The target was the chromophore lyase CpcS/CpeS from Spirulina.

Target sequence: MDIQTFLTQCAGKWFAQRTTYQLIDNQSESSKSELVIEGLAPDAAPVQALCAEGNVTEDQVWAGLAIHWDNHVDWGQTPEKGSTTLALAATEPHAPQGQLLRAGLGVGRYVLAADESLLLTVDQGERTYEERIWFASENLRFRTVTITEGNAVAQTAFYSEIRRMQD

Starting minibinder sequence: SDEESILSFKLSIEYLRKNIGNPFVFEKSKIVPVFKDIQALDFAKDNKSPEVEKIKKQFKELLEIYN

This is the structural model for those sequences.
């Protein structure tokens, strides 16, 4: 699967189930989310804002995604809504690796690996954010997130995401 | 919805069972170390329904295989 097909398959409406473990505080949290993932044109305003923030020219950006969520914490916690934007930049359009622009995290790297998983990495000093995304099927998507501080894992998360076929 | 949560867990368990010994699952995805961290915290401790308890048992058995 090439990266264009991968990103197209990411788009849609999803029911996501997340579990997060905070190793520093020995705390866990589980939540459910309704996700909407939409493609953005490279010239869309949120994508342009990321380019400005990361000092990346618009000509290098070849894809953008908007991600909207409506979180419902199952275990009696307050629901929350949010959104984020990411963009992929490379010297060649549709390159399987290049720069990642992520709202709130900054500039990192993306790689669509030969095993058909998308690896996203952002370094923020001693803190490293790593996210791996892959499809078990067209309608079942997994994500693992690891946040490392120094040489120690500070947080891990697992997401299982099933495509919603109807609103 | 609770139904969608249960479906998501069932499909995830099915995927992991079908992929026992898969190098991607064991080595590159980081799914195994993340599962071990999550399992230690009991991801559904507030829900006592029989269906959820069955899923928790299946998940625990699966982790023994993935060691």
């Amino acid at each position: 699967m090439d990266i264009q097909t991968f990103l197209t398959q990411c788009a849609g409406k999803w029911f996501a189930q997340r579990t997060t473990y905070q190793l520093i505080d020995n705390q866990s949290e589980s939540s459910k989310s309704e996700l909407v993932i939409e493609g953005l044109a490279p010239d869309a305003a949120p994508v342009q804002a990321l380019c400005a923030e990361g000092n990346v020219t618009e000509d290098q950006v070849w894809a953008g995604l908007a991600i909207h969520w409506d979180n419902h914490v199952d275990w009696g916690q307050t629901p929350e809504k949010g959104s984020t934007t990411l963009a992929l930049a490379a010297t060649e359009p549709h390159a399987p690796q290049g720069q990642l622009l992520r709202a709130g995290l900054g500039v990192g790297r993306y790689v669509l690996a030969a095993d058909e998983s998308l690896l996203l990495t952002v370094d923020q000093g001693e803190r490293t954010y790593e996210e791996r995304i892959w499809f078990a099927s067209e309608n079942l998507r997994f994500r693992t997130v690891t946040i490392t501080e120094g040489n120690a894992v500070a947080q891990t998360a697992f997401y299982s995401e099933i495509r919603r076929m109807q609103d | 919805s609770d139904e969608e949560s249960i479906l998501s867990f069932k499909l995830s368990i099915e995927y992991l069972r079908k992929n026992i010994g898969n190098p991607f699952v064991f080595e590159k995805s980081k799914i195994v170390p993340v599962f071990k961290d999550i399992q230690a915290l009991d991801f559904a401790k507030d829900n006592k329904s029989p269906e959820v308890e069955k899923i928790k048992k299946q998940f625990k058995e699966l982790l023994e295989i993935y060691n």

Nothing was measured at the bench: all structures and effects on binding are a model's predictions.

## Step 1

Ser29→Glu + Ile38→Tyr + Asn47→Leu underperformed the starting design in silico and could not be placed reliably on the target. Binder Ser29 had rested against target Trp134 and made a backbone hydrogen bond with target Thr144, while binder Ile38 had met target Thr19. Binder Asn47 had no lasting contact. A charge beside the tryptophan or a bulky ring at position 38 may have fitted poorly.

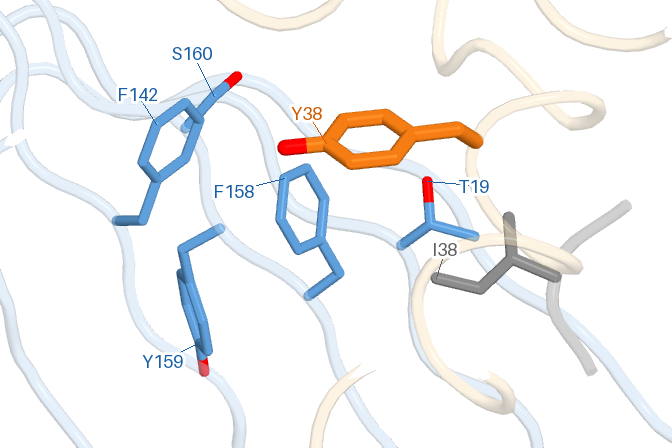
Ile38→Tyr is overlaid on the earlier pose near target Thr19 and Phe158, with the old side chain gray, the new one orange and target residues blue. Each close-up shows one of several predicted models, with close polar atoms joined by dashes; the text counts only contacts that most of the models share.

## Step 2

Tyr15→Phe + Lys30→Ser was predicted to diminish binding, and its pose was uncertain. Binder Tyr15 had lain against target Ala136 and Phe142 and hydrogen-bonded to target Trp134. Phenylalanine keeps the ring but lacks the hydroxyl, a plausible cost. Binder Lys30, which had only grazed target Thr144 and Thr146, could also have mattered.

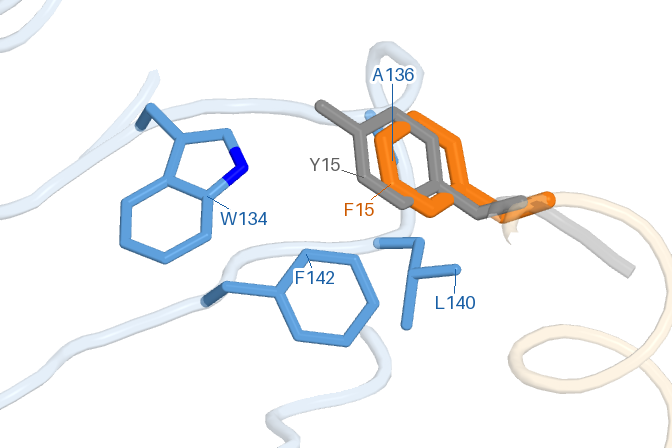
Tyr15→Phe is shown with target Trp134, Ala136 and Phe142.

## Step 3

Lys28→Arg + Asp46→Lys + Ile65→Val was computed to be favorable, and this variant became the best design so far. Binder Arg28 kept the salt bridge to target Asp115 and the backbone hydrogen bond with target Arg132. Binder Lys46 gained contact with target Trp75, as did binder Ile38 with target Tyr21, while position 65 stayed out of contact. Arginine's broad charged group may pair better with aspartate, and lysine's long chain suits an aromatic face.

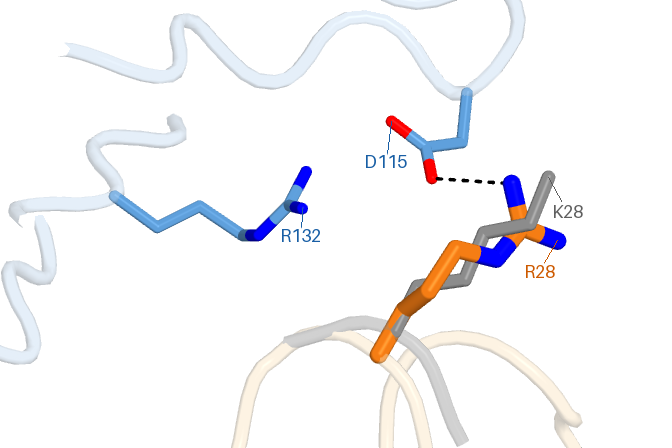
Lys28→Arg is shown with target Asp115 and Arg132.

## Step 4

Glu4→Gln + Ser5→Pro + Leu11→Ile was expected to hurt greatly relative to the best design so far. No dependable pose emerged. Glutamine removed the charge with which binder Glu4 had paired with target Arg164. Proline removed the hydroxyl of binder Ser5, a hydrogen-bond partner of target Gln17 and Lys32, and may have distorted the first helix. Binder Leu11 had only brushed the target.

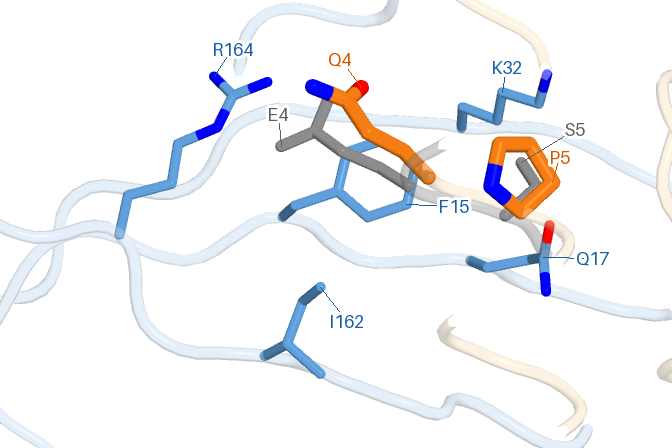
Glu4→Gln + Ser5→Pro is overlaid on the earlier pose near target Gln17, Lys32 and Arg164.

## Step 5

With Asp2→Trp + Val34→Leu, the binder underperformed by a wide margin in silico, and its placement was unresolved. Tryptophan cannot replace the salt bridge from binder Asp2 to target Lys32, and the longer leucine may have disturbed the fit of binder position 34 against target Phe158.

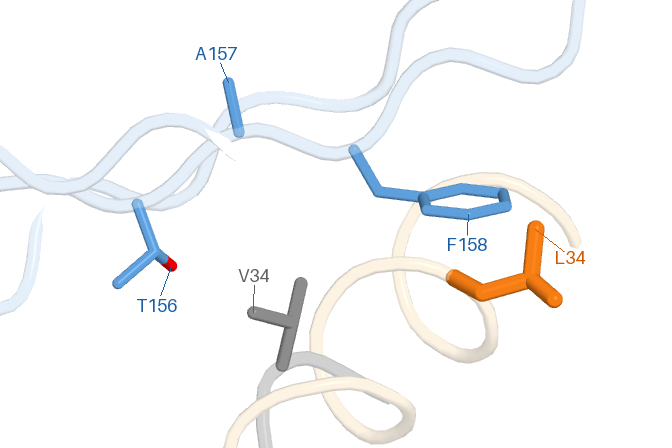
Val34→Leu is overlaid on the earlier pose near target Thr156, Ala157 and Phe158.

## Step 6

Leu11→Lys + Phe24→Leu was computed to be highly unfavorable, leaving no trustworthy pose. Binder Phe24 had reached from a loop to target Asp115, Ser117, Arg132 and Trp134, a patch that leucine probably covers less well. Lysine at binder position 11 would also bring a charge near the nonpolar target residues Leu140 and Ile162.

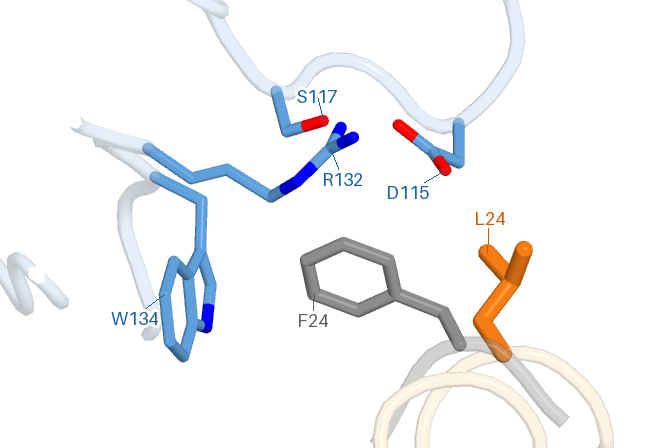
Phe24→Leu is overlaid on the earlier pose near target Asp115, Ser117, Arg132 and Trp134.

## Step 7

The reversion Arg28→Lys + Lys46→Asp was predicted to diminish binding. Binder Lys28 only skimmed target Asp115 and Arg132, position 46 left target Trp75, and binder Ile38 left target Tyr21, although binder Ser8 gained contact with target Ile162. Because binder Val65 remained, the benefit in step 3 probably came from Arg28, Lys46 or both.

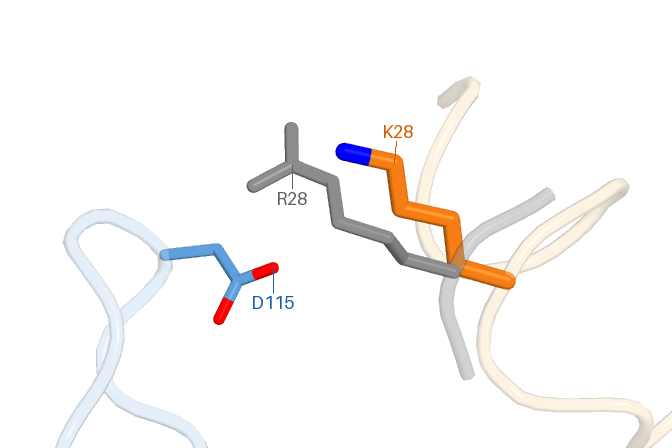
Arg28→Lys is shown with target Asp115.

## Step 8

Leu7→Ser + Phe9→Leu + Tyr15→Gln underperformed severely in silico and gave no reliable complex. The original binder residues had leaned on target Ile162, Gln17 and the Ala136/Phe142 patch, respectively. Each replacement gave up nonpolar or aromatic surface, which may have left the first helix too little to lay against the target's strands.

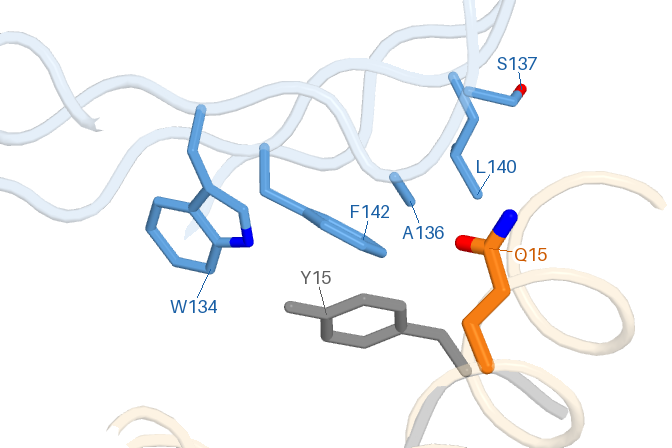
Tyr15→Gln is overlaid on the earlier pose near target Trp134, Ala136 and Phe142.

## Step 9

Leu11→Met + Ser29→Thr was expected to hurt. Binder Met11 sat more fully against target Leu140 and Ile162 than leucine had. Binder Thr29 stayed on target Trp134 but lost the backbone hydrogen bond with target Thr144. The pose shifted, adding contacts at binder Ser8 and Asp42 but separating binder Lys30, Ile31 and Ile38 from target Glu130, Trp134 and Tyr21, respectively. These losses may have outweighed the gains.

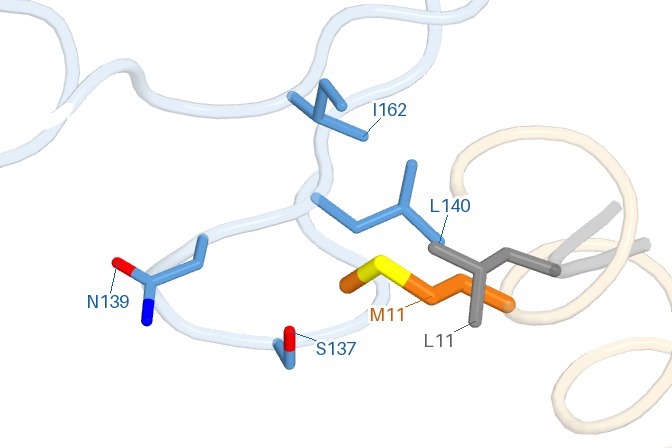
Leu11→Met is shown with target Leu140 and Ile162.

## Step 10

For Ser5→Val + Phe9→Tyr + Ser29→Thr, the computed effect was strongly unfavorable, and the pose was in doubt. Valine has no hydroxyl to sustain the hydrogen bonds from binder Ser5 to target Gln17 and Lys32. The other changes added bulk beside target Gln17 and Trp134, so crowding was also possible.

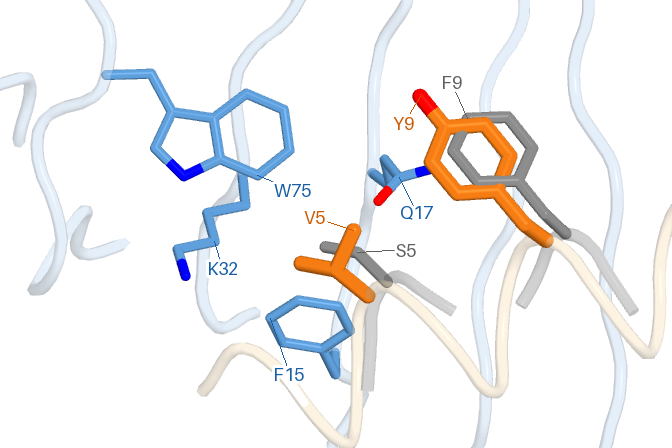
Ser5→Val + Phe9→Tyr is shown with target Phe15, Gln17, Lys32 and Trp75.

## Step 11

Ile20→Glu + Ala40→Gly was predicted to diminish binding sharply. Neither position held a lasting target contact before or after. Binder Asp42 gained contact with target Trp75 and binder Ile38 left target Tyr21, which hardly explains so large an effect. Glycine may have destabilized the second helix, or glutamate may have unsettled the loop before it.

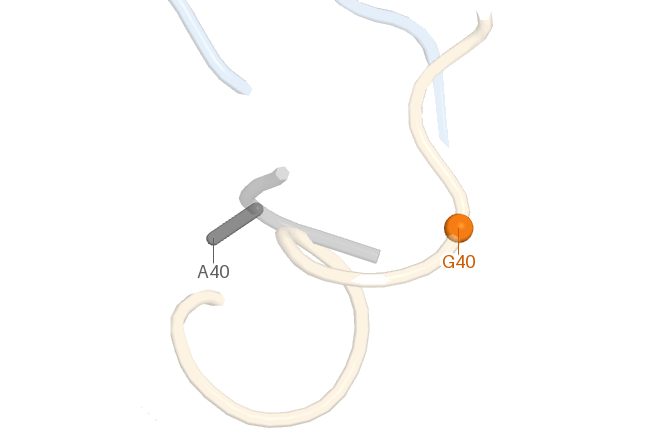
Ala40→Gly is shown with the old binder overlaid on the new pose and no target residue close enough to draw.

## Step 12

Asp2→Asn + Tyr15→Trp was expected to hurt substantially, and the binder could not be positioned with confidence. Asparagine removed the charge facing target Lys32. Tryptophan kept binder position 15 aromatic, but it lacks tyrosine's hydroxyl for bonding to target Trp134 and may be too large beside target Ala136 and Phe142.

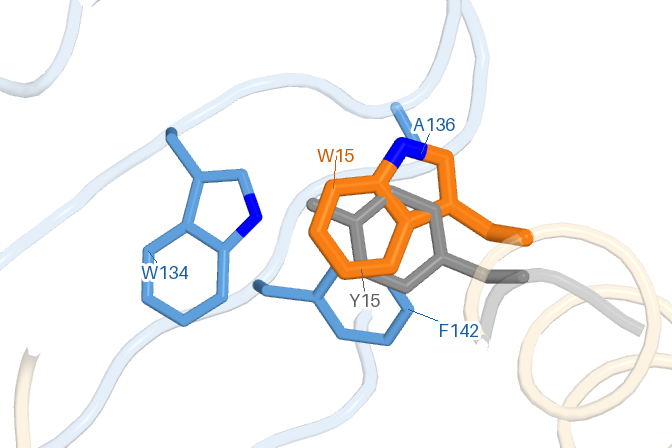
Tyr15→Trp is shown with target Trp134, Ala136 and Phe142.

## Step 13

In silico, Ser1→Phe + Ser8→His underperformed heavily, with no well-defined pose. Binder Ser8 had hydrogen-bonded to target Ser160, and a histidine ring may not fit where the helix approaches the strand so closely. Binder Ser1 had only brushed target Phe15 and Lys32, but its replacement may have contributed.

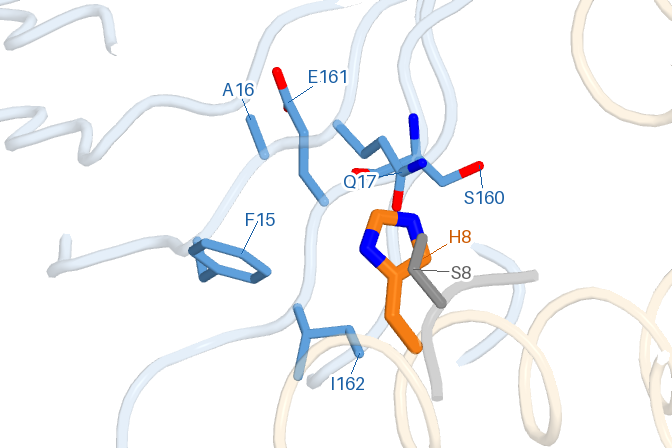
Ser8→His is shown with target Gln17, Ser160 and Ile162.

## Step 14

Asp37→Tyr + Glu64→Lys was predicted to boost binding greatly, and both changes joined those of step 3 in the best design so far. Neither position made steady target contact just before or after the change. The pose shifted: binder Ser8 gained a hydrogen bond to target Gln17 and contact with target Ile162, while binder Ser5 lost its bond to that glutamine. Binder Phe24 moved off target Ser117 and Arg132 and onto Ala114.

Direct contacts did not explain the gain. Both changes made the binder's charge more positive, which may have suited this acidic target or altered how the binder's helices settled.

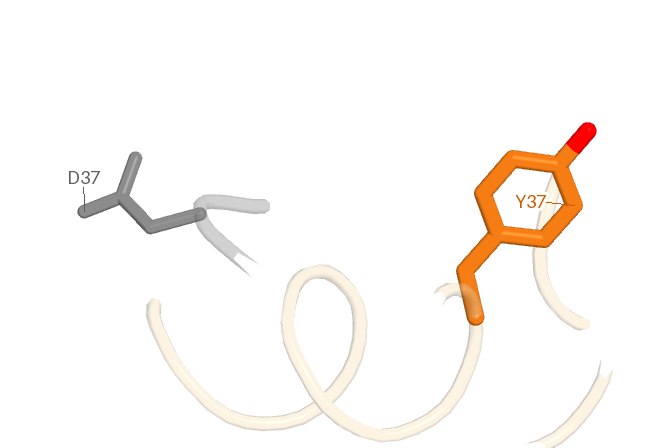
Asp37→Tyr is shown with the old binder overlaid on the new pose and no target residue within drawing range.

## Step 15

Against the new best design so far, Leu7→Ala + Phe9→Leu + Ile31→Phe was computed to be very unfavorable. Alanine scarcely reached target Ile162, and binder positions 9 and 31 lost their faint contacts. Binder Leu11 settled against target Leu140, but binder Asp2, Ser8 and Ser12 lost their links to target Lys32, Gln17 and Phe142, respectively. The pattern suggested a loosened first helix.

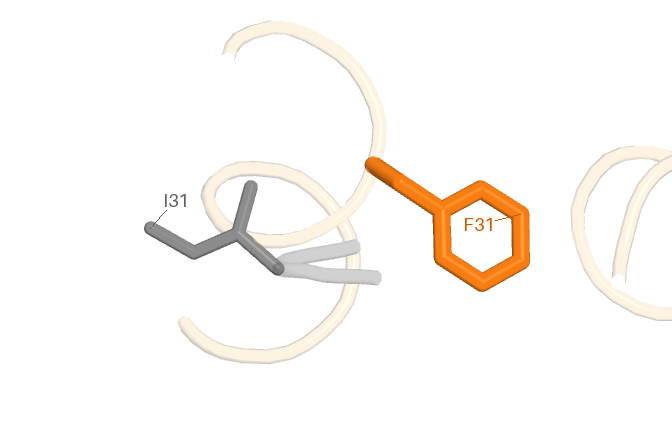
Ile31→Phe is shown with the old binder overlaid on the new pose and no target residue near enough to appear.

## Step 16

Ser1→Pro + Ser29→Thr markedly underperformed in silico. Binder position 1 lost its light touch on target Phe15, and binder Phe24 left target Ala114, although binder Thr29 met target Trp134 more fully than serine had. These small differences explained little. Every variant carrying Thr29 had fared poorly, hinting that a branched residue suits this helical site badly, but it was never tested alone.

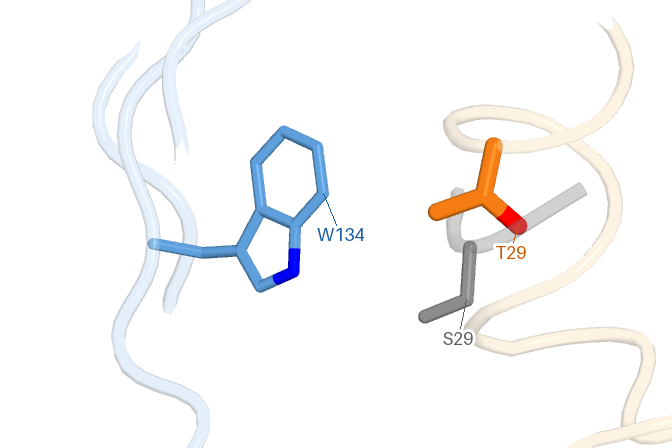
Ser29→Thr is shown with target Trp134.

## Step 17

Phe35→Tyr + Lys46→Arg was computed to be roughly neutral and was not carried forward. Binder Tyr35 preserved the ring's contacts with target Thr19 and Phe158 and added a hydrogen bond to target Thr156. Binder Arg46 lay against target Trp75, whereas lysine had grazed target Asp74, and binder Phe24 lost contact with target Glu116. The new hydrogen bond may only have repaid the cost of removing water from the hydroxyl.

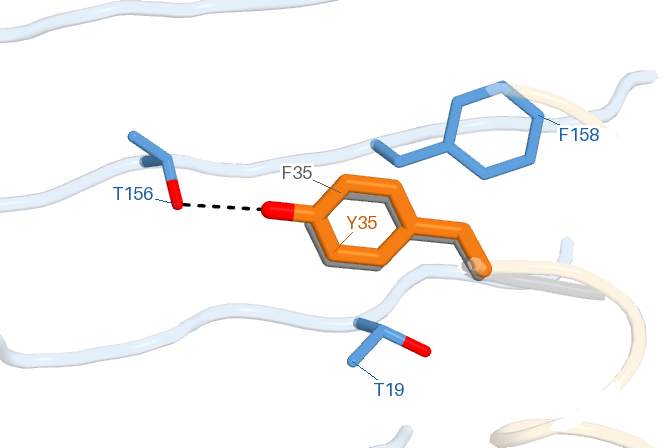
Phe35→Tyr is shown with target Thr19, Thr156 and Phe158.

## Step 18

Glu4→Gln + Lys36→Ser was expected to hurt. Binder Gln4 stayed on target Phe15 but lost contact with target Ile162 and the salt bridge to target Arg164. Binder Lys36 had stretched across target Phe158 to hydrogen-bond with target Gln17 and Ser160, whereas serine hardly reached the phenylalanine. Binder Ser5 also replaced Ser8 in bonding to target Gln17. Lost charge, lost reach or both were the likely cause.

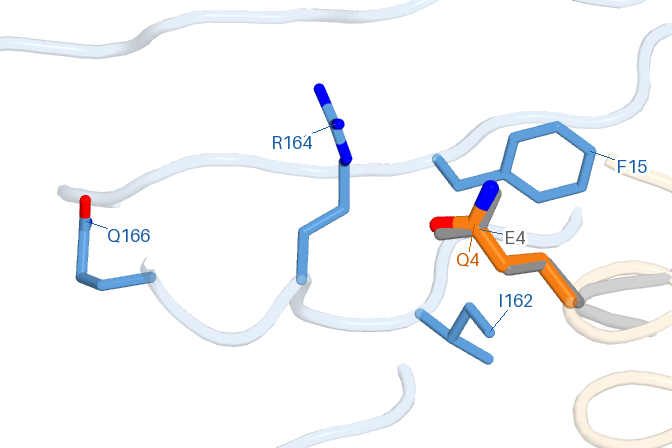
Glu4→Gln is shown with target Phe15, Ile162 and Arg164.

## Step 19

Glu4→Leu + Val32→Glu + Lys36→Tyr was predicted to diminish binding drastically, and no credible pose was found. Binder Val32 had nestled among target Trp134, Phe142 and Phe158, where burying a carboxylate would probably be costly. Leucine could not form the salt bridge to target Arg164, and a rigid tyrosine was unlikely to reproduce lysine's bonds to target Gln17 and Ser160.

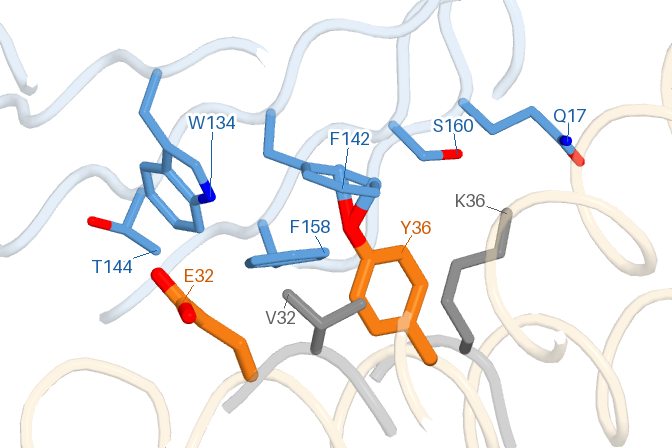
Val32→Glu + Lys36→Tyr is overlaid on the earlier pose near target Gln17, Trp134, Phe142, Phe158 and Ser160.

## Final design

The best design overall came from step 14 and carried Lys28→Arg + Asp37→Tyr + Asp46→Lys + Glu64→Lys + Ile65→Val. It far outperformed the start in silico, and its interface was predicted with confidence.

Final sequence: SDEESILSFKLSIEYLRKNIGNPFVFERSKIVPVFKYIQALDFAKKNKSPEVEKIKKQFKELLKVYN

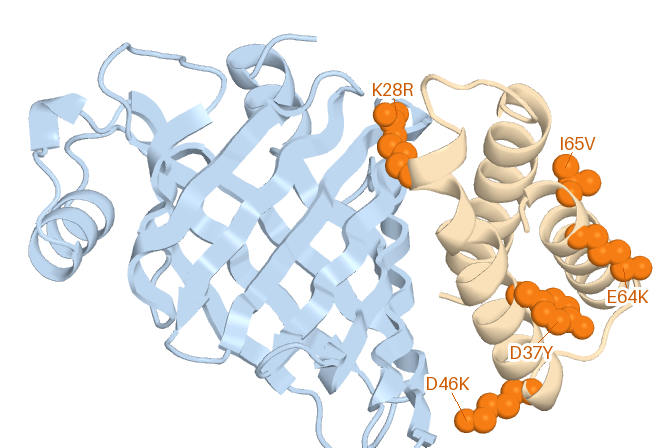
The final complex is shown with the target pale blue, the binder pale orange and side chains that differ from the start as orange spheres.

## What the target wants from a binder

The predictions favored two helices laid across the target's strands, with a nonpolar center and charged edges. Since changes always came in groups, preferences at single positions remain inferences.

On the binder's first helix, they favored acidic residues at positions 2 and 4, facing target Lys32 and Arg164, and leucine at 7, against target Ile162. Small serines at 8 and 12 fitted by target Ser160 and Phe142, and tyrosine at 15 offered both a ring and a hydrogen bond to target Trp134. Phenylalanine at 24 and arginine at 28 engaged the target loop around Asp115.

On the second helix, the favored design placed nonpolar Val32 among target Trp134, Phe142 and Phe158, with an aromatic ring at 35 nearby. Polar binder residues Lys36, Gln39 and Asp42 supplied hydrogen bonds across target Gln17, Thr19, Ser30 and Ser160. Both predicted improvements also removed acidic residues outside the central interface.

The predictions argued against combinations that neutralized binder positions 2 or 4, enlarged Ser8 or Ser29, replaced Tyr15, trimmed Leu7, Phe24 or Lys36, put charge into the aromatic center, or introduced proline or glycine into a helix.